# Side-chain recognition between a minibinder and ribosomal protein bL25

The target is large ribosomal subunit protein bL25 from Pseudomonadota.

Target sequence: MSDFIVEAELRETNGRSATRRLRRTGKIPAIIYGGDKPDLSVAVDYFVISKLLNQEEFHTSMLEVKVKGSRGKNTVMLKATQWDPIKDTVTHLDFIRVSSSDMITLDVPVVAINEDKCPGVAKGGLIDVIRHSLEVTSRADSIPAHIEIDCSGLDIGDSVHIEDVTLPEGAVVHHEVNFTVLNVAAQKTDTTDDEVEGDEGSEEAAEA

Starting minibinder sequence: SRIKRRLREEIRELVEAIRRLMREYPEAIRQFALEINMVVGFFEEDDLNEEELRVLKSIAEELLRKMEEAVANQ

Structure prediction before any mutation:
């Protein structure tokens, strides 16, 4: 079942200290916006939303937010999360109202599949995922939970570029360059030569 | 205050129990990482009032119970 339902409570938009007190009561402040309707400032239970955030599908699925004291249902997607890097906790959620046909852009994780059939891996190579997520634009009802890259035909030294990636119908990754998403690299097996294998052009990806 | 000190001591014991489960059963407990971070993060704040401490204690108790159930089901 891909229907996610979240209960929420209206909150008054207050200053920083009211929001901090809200979080201390086990709630996360959130906003529901878009859809030609007024923004709603709401609060959701941390335990409930944390369980959902741990599910990969939640990040790319439409969900229903039921706001106490409101008759309307809000069909939304999770557009953004704000994060406290010191506590490693979520501090705020942005929900955007969507209909099934709305175009939306979300970060979608990249997953390698068929690694066991990869000739490069059979020869001792390693699959190196350069881009762990892709910015996918698609209809709200068609956003995939992940982008699969089939590694079954890849040998050491092969790369999969963004234009080689199979996307679901109607999904687009906008790009100005044909960047590398995944490659199969030789393990650094030894010091057999001074060829600068580790500093070839594959590092032009902003991986570091 | 004495009440706040007692609550913090109780919460510290709960946090210690939570951390023991993390060490002993990391695979079973991985699913609770966000909740654990919340409890530990708020416990480390030194300016919680009595009501906030009572809420944190309740949250920590519920989290521990769920973690113990998850470990028992492994």
């Amino acid at each position: 079942m891909s229907d996610f339902i979240v209960e929420a409570e209206l909150r008054e938009t207050n200053g920083r200290s009211a929001t901090r007190r809200l979080r201390r009561t086990g709630k996360i402040p959130a906003i529901i916006y878009g859809g030609d309707k007024p923004d709603l400032s709401v609060a959701v239970d941390y335990f409930v939303i944390s369980k959902l955030l741990n599910q990969e599908e939640f990040h790319t699925s439409m969900l229903e937010v039921k706001v106490k004291g409101s008759r309307g249902k809000n069909t939304v997607m999770l557009k953004a999360t704000q994060w406290d890097p010191i506590k490693d906790t979520v501090t705020h959620l942005d929900f955007i109202r969507v209909s099934s046909s709305d175009m939306i852009t979300l970060d979608v994780p990249v997953v390698a599949i068929n690694e066991d059939k990869c000739p490069g891996v059979a020869k001792g190579g390693l699959i190196d995922v350069i881009r762990h997520s892709l910015e996918v634009t698609s209809r709200a009802d068609s956003i995939p939970a992940h982008i699969e890259i089939d590694c079954s035909g890849l040998d050491i030294g092969d790369s999969v570029h963004i234009e080689d990636v199979t996307l679901p119908e109607g999904a687009v990754v906008h790009h100005e360059v044909n960047f590398t998403v995944l490659n199969v690299a030789a393990q650094k097996t030894d010091t057999t030569d001074d060829e600068v294998e580790g500093d070839e052009g594959s590092e032009e990806a902003a991986e570091a | 205050s004495r009440i706040k000190r007692r609550l913090r001591e109780e919460i510290r014991e709960l946090v210690e129990a939570i951390r023991r489960l993390m060490r002993e059963y990391p695979e079973a407990i991985r699913q609770f990482a966000l909740e654990i971070n919340m409890v530990v993060g708020f416990f480390e704040e030194d300016d919680l009032n009595e009501e906030e401490l009572r809420v944190l204690k309740s949250i920590a108790e519920e989290l521990l119970r769920k973690m113990e159930e998850a470990v028992a089901n492994q």

All structures and binding effects described here are predicted by computation, not measured in the laboratory.

## The hydrophobic contacts and their charged neighbors

Round 1 makes the binder mutations p.Leu34Arg/p.Lys66Glu. Leu34, in helix 3, rests against target Ser50, Leu53 and Trp83, while Lys66, in helix 4, only grazes target Phe47. Predicted binding is weaker than for the starting design, which remains the running best. The variant cannot be placed reliably on the target, possibly because a charged arginine suits the largely nonpolar surroundings poorly.

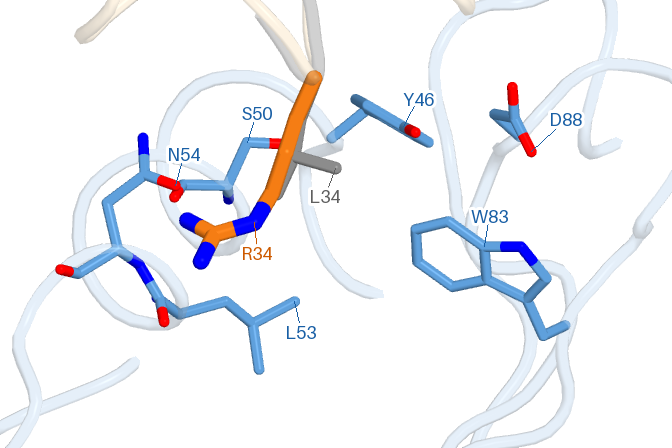
Mutation p.Leu34Arg is overlaid on the earlier pose, with the old side chain gray, the new one orange, and target residues including Ser50, Leu53 and Trp83 blue. Here and below, any dashes link polar atoms that lie close in one sampled model; the description keeps to bonds found in a majority of the models.

In round 2, p.Glu45Gln/p.Ile59Glu alters a loop glutamate that forms salt bridges with target Arg20, Arg24 and Lys87, and an isoleucine that touches target Phe47. The pair is predicted to destabilize the complex. No dependable binding geometry emerges; removing a charge beside basic residues and adding one beside an aromatic ring could both be costly.

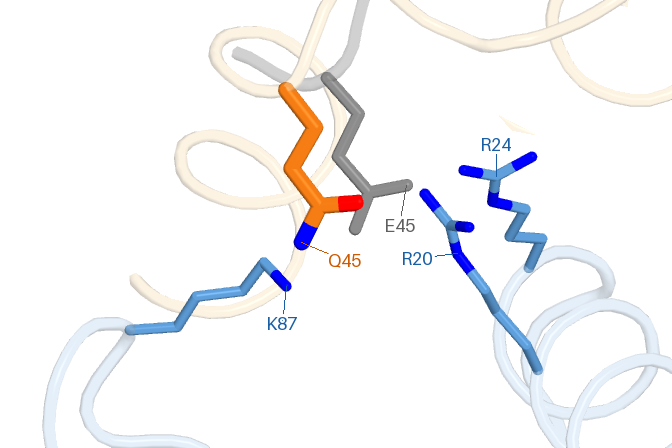
Mutation p.Glu45Gln is laid onto the earlier pose beside target Arg20, Arg24 and Lys87.

Round 3 tests p.Leu34Phe/p.Glu52Ala. Leu34 contacts target Ser50, Leu53 and Trp83, and binder Glu52 lies along target Arg24, pairing with its charge. Predicted binding is weaker, and the new contacts are uncertain. Phenylalanine may be too bulky for the leucine's site, while alanine cannot keep the salt bridge.

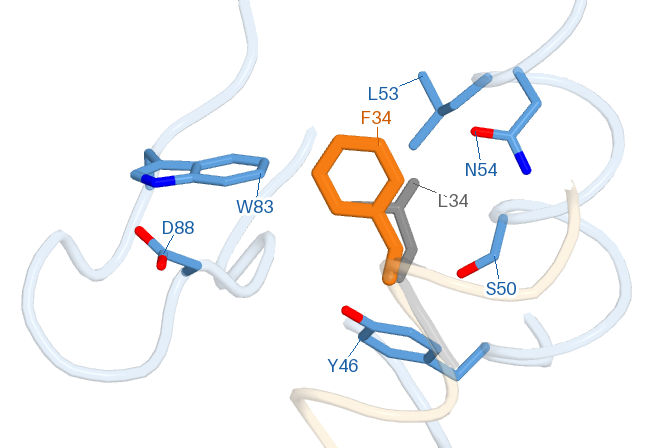
Mutation p.Leu34Phe is superposed on the earlier pose near target Ser50, Leu53 and Trp83.

Round 4 introduces p.Phe42Ile/p.Asn49Asp. Phe42, in helix 3, leans on target Arg23 and Arg24, whereas the binder's loop residue Asn49 has no steady partner. Predicted binding is much stronger, and this variant becomes the running best. Ile42 keeps only the Arg24 contact, and Asp49 forms a salt bridge with target Arg21; binder Glu45 stops packing against target Lys87 but retains their salt bridge. The added charge pair is a plausible cause, although the smaller side chain at position 42 may also fit better.

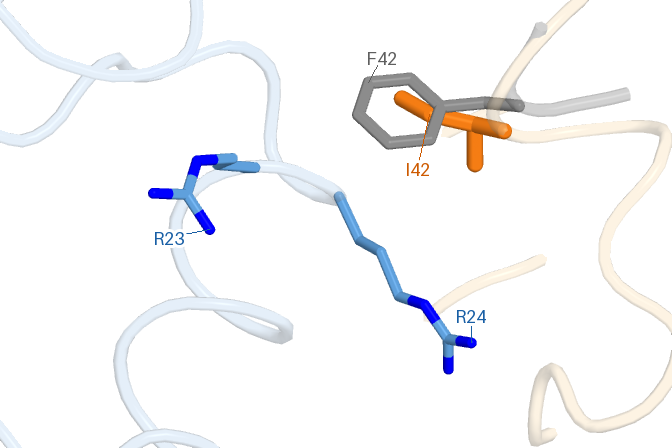
Mutation p.Phe42Ile is shown with target Arg23 and Arg24.

On this background, round 5 makes p.Leu34Phe/p.Glu52Tyr. Leu34 now touches target Ser50 and Trp83, and Glu52 bridges target Arg21 and Arg24. The mutations are predicted to destabilize the complex greatly, leaving no well-defined arrangement. As in round 3, added bulk at position 34 accompanies lost charge at position 52, so their effects cannot be separated.

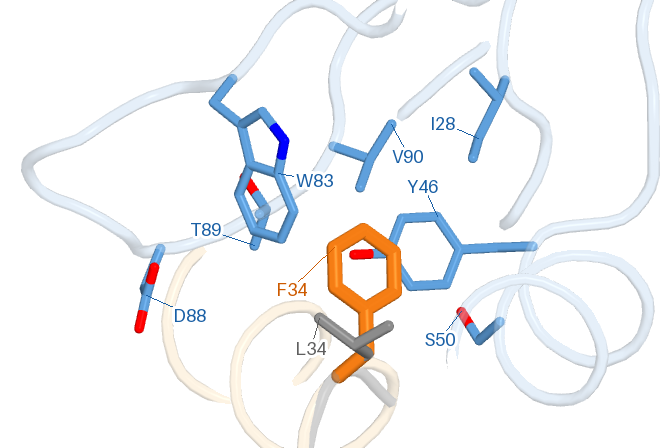
Mutation p.Leu34Phe is overlaid on the earlier pose among target Tyr46, Ser50 and Trp83.

## The surface around target Phe47

Round 6 applies p.Glu62Asp/p.Leu63Phe to helix 4, where Glu62 brushes target Phe47 and Leu63 sits against it. Predicted binding is far weaker than for the running best. The variant's contacts are unresolved, but a rigid ring at position 63 might crowd Phe47 or disturb the binder's own packing.

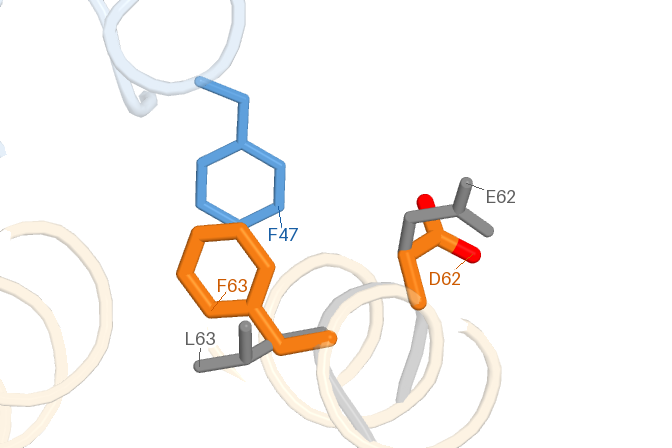
Mutations p.Glu62Asp/p.Leu63Phe are laid onto the earlier pose around target Phe47.

Round 7 changes helix 3 with p.Glu35Ile/p.Met38Ile. Glu35 meets target Phe47 and Ser50, and Met38 lies against target Tyr46 and Phe47. A large destabilization is predicted, with no trustworthy placement of the binder. Isoleucine branches close to the backbone and may not follow this surface as the longer, flexible side chains do.

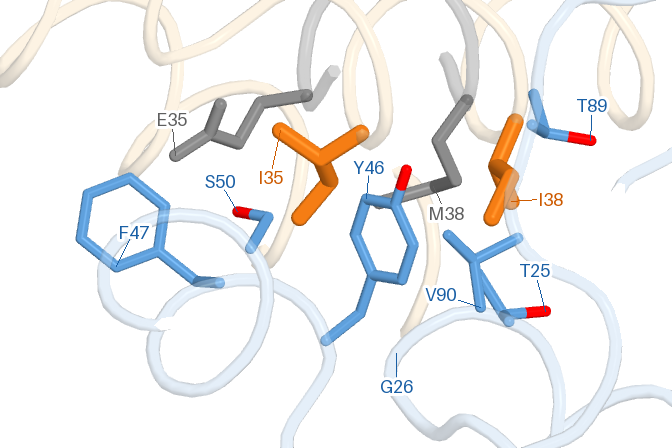
Mutations p.Glu35Ile/p.Met38Ile appear with target Tyr46, Phe47 and Ser50.

## The binder's acidic loop and its flanks

In round 8, p.Glu45Tyr/p.Asp47Trp replaces two loop carboxylates. Both pair with target Arg20 and Arg24, and Glu45 also reaches target Lys87. Predicted binding becomes much weaker, and the bound geometry is unclear. Aromatic rings can stack on arginine, but here they probably cannot make up for the lost negative charges.

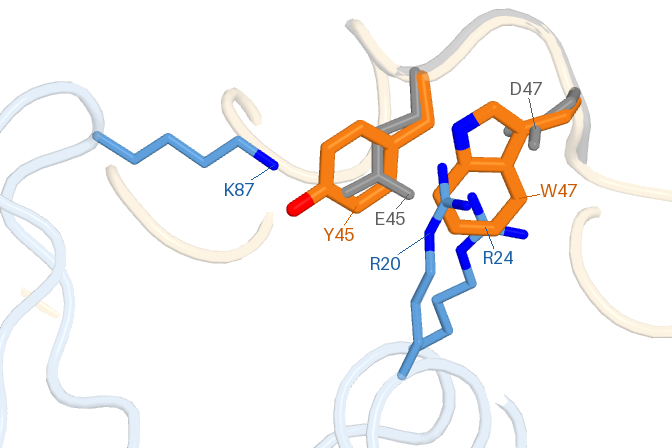
Mutations p.Glu45Tyr/p.Asp47Trp are superposed on the earlier pose beside target Arg20, Arg24 and Lys87.

Round 9 tests p.Asn37His/p.Glu45Tyr. Asn37 touches target Asp88 and hydrogen-bonds to its backbone, while Glu45 engages target Arg20, Arg24 and Lys87. The complex is predicted to be far less stable, and no reliable contacts can be assigned. Loss of the Glu45 salt bridges would fit rounds 2 and 8, though histidine may contribute.

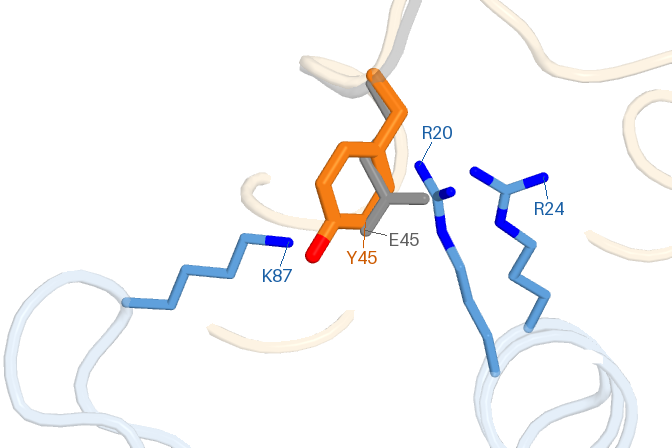
Mutation p.Glu45Tyr is overlaid on the earlier pose near target Arg20, Arg24 and Lys87.

Round 10, p.Glu45Gln/p.Val55Tyr, changes the same salt-bridging glutamate and a helix 4 valine that rests on target Thr25. The result is much weaker predicted binding, without a convincing docked structure. Glutamine preserves the glutamate's shape but not its charge, and tyrosine may overfill the valine's space.

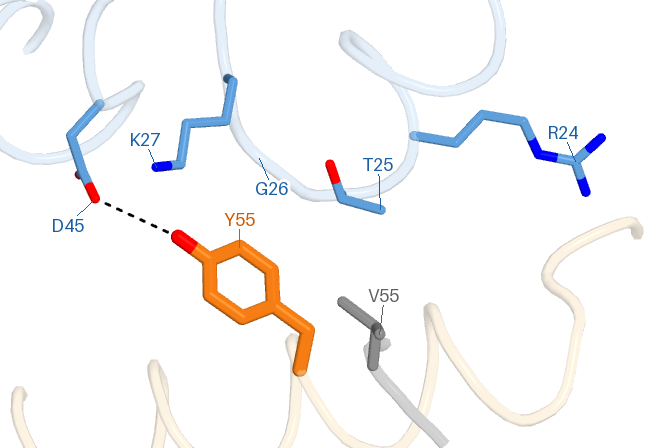
Mutation p.Val55Tyr is shown with target Arg24, Thr25 and Gly26.

## The contact faces of helices 3 and 4

Round 11 makes p.Leu63Val/p.Lys66Leu at two positions that both contact target Phe47 in the running best. The pair is predicted to destabilize the complex severely, and the binder's position is left uncertain. Valine is shorter than leucine and less favorable in a helix. Together with round 6, this suggests, without isolating it, a preference for leucine at position 63.

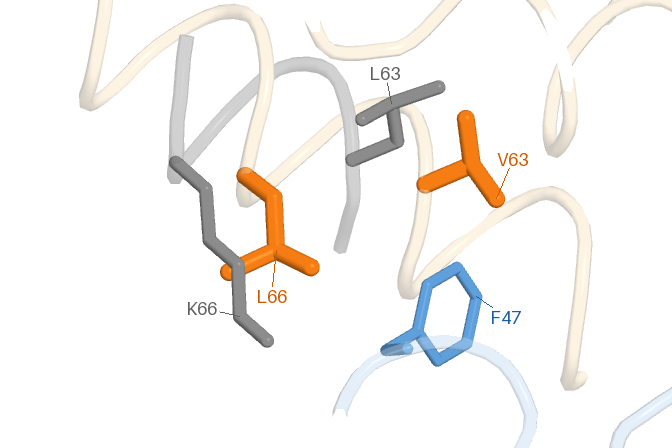
Mutations p.Leu63Val/p.Lys66Leu appear beside target Phe47.

Round 12 makes p.Ile59Leu/p.Lys66Met, again at two residues lying against target Phe47. Predicted binding is stronger, and both mutations pass into the new running best. Leu59 and Met66 keep the Phe47 contact, and binder Val39 joins them. Hydrogen bonds appear between binder Glu35 and target Ser50 and, through the backbone, between binder Leu34 and target Tyr46, while binder Glu45 loses its salt bridge to target Arg20. Altered branching at position 59 and a flexible, uncharged chain at 66 may let the helices settle better around the ring.

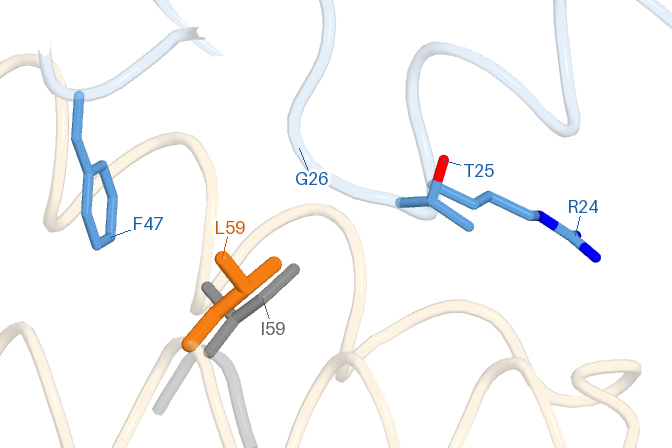
Mutation p.Ile59Leu is shown with target Thr25, Gly26 and Phe47.

Round 13 introduces p.Met38Val/p.Glu52Tyr. Met38 spans target Tyr46 and Phe47, and Glu52 pairs with target Arg21 and Arg24. Against the updated running best, predicted binding is far weaker. No clear binding mode results; valine may fall short of the aromatic rings, and tyrosine lacks the charge that complements the arginines.

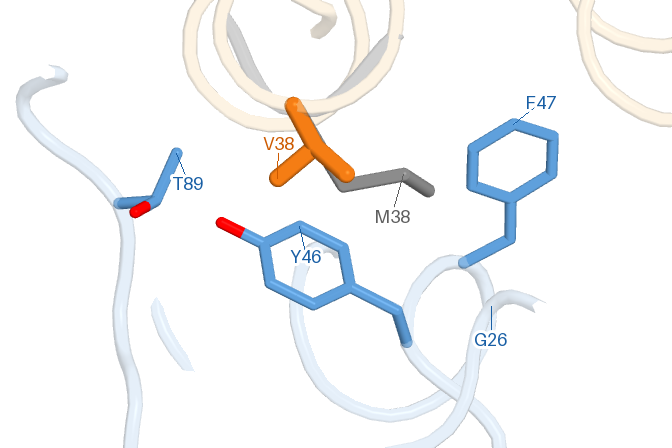
Mutation p.Met38Val is laid onto the earlier pose near target Tyr46 and Phe47.

In round 14, p.Ile42Leu/p.Glu52Lys alters two neighbors of target Arg24: Ile42 leans on it, and Glu52 bridges it and target Arg21. The prediction is a large destabilization, with the new contacts undetermined. Repulsion between lysine and the arginines is a likely cause, although a cost from Leu42 cannot be excluded.

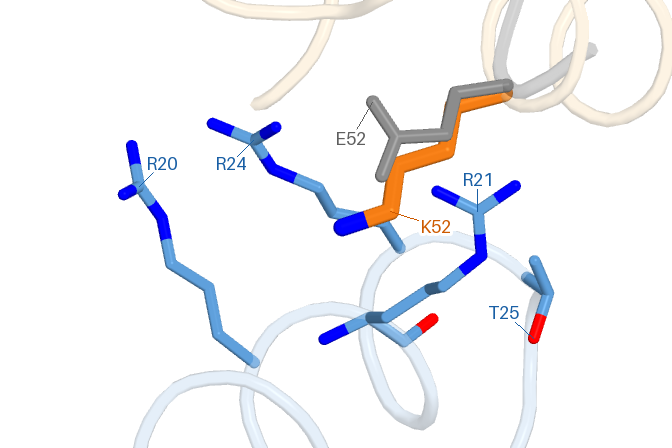
Mutation p.Glu52Lys is superposed on the earlier pose beside target Arg21 and Arg24.

Round 15 tests p.Glu35Gln/p.Asn37Tyr. Glu35 touches target Phe47 and hydrogen-bonds to target Ser50, while Asn37 bonds to the backbone of target Asp88. Predicted binding is essentially unchanged, so the running best stands. Gln35 and Tyr37 keep the packing but lose both hydrogen bonds, and the bond between binder Leu34 and target Tyr46 also disappears. In possible compensation, binder Glu45 regains target Arg20 and binder Leu59 reaches target Gly26.

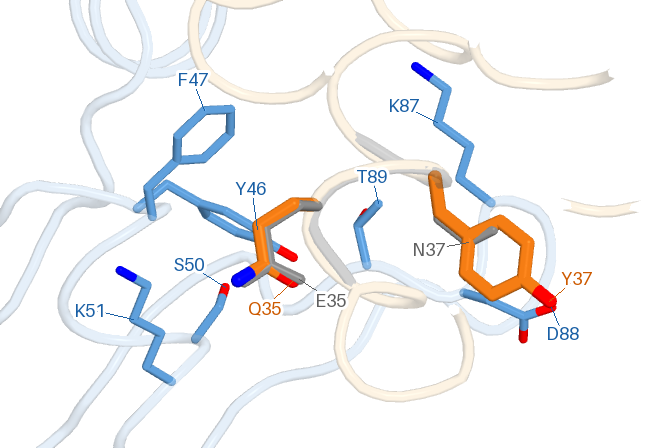
Mutations p.Glu35Gln/p.Asn37Tyr appear with target Phe47, Ser50 and Asp88.

## The interface as a whole

The best design overall is that of round 12. It carries p.Phe42Ile/p.Asn49Asp/p.Ile59Leu/p.Lys66Met, has a confidently modelled interface, and is predicted to bind much more strongly than the starting design.

Final sequence: SRIKRRLREEIRELVEAIRRLMREYPEAIRQFALEINMVVGIFEEDDLDEEELRVLKSLAEELLRMMEEAVANQ

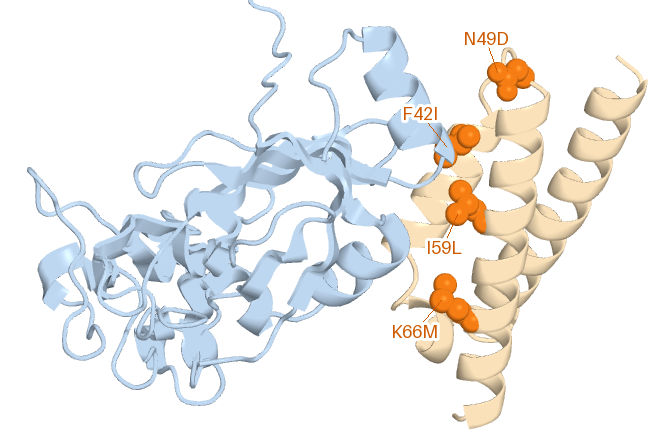
The final complex is shown with the target pale blue, the binder pale orange, and side chains that differ from the start as orange spheres.

The predictions favor a binder that meets target Arg20, Arg21, Arg24 and Lys87 with carboxylates, here Glu45, Asp47, Asp49 and Glu52. Aliphatic side chains flank these charges: binder Ile42 and Leu48 against target Arg24, and binder Val55 against target Thr25. They also favor a mostly nonpolar cradle for target Phe47, built from binder Met38, Val39, Leu59, Leu63 and Met66 and edged by Glu35 and Glu62, with binder Leu34 beside target Trp83. Binder positions 35 and 37 tolerate glutamine and tyrosine together.

The changes to avoid, by these predictions, are removing or reversing the charges at binder positions 45, 47 and 52, enlarging residues 34, 55 or 63, adding charge at 34 or 59, and placing β-branched residues at 38 or 63. Because every mutation is tested with a partner, each single-position preference remains an inference.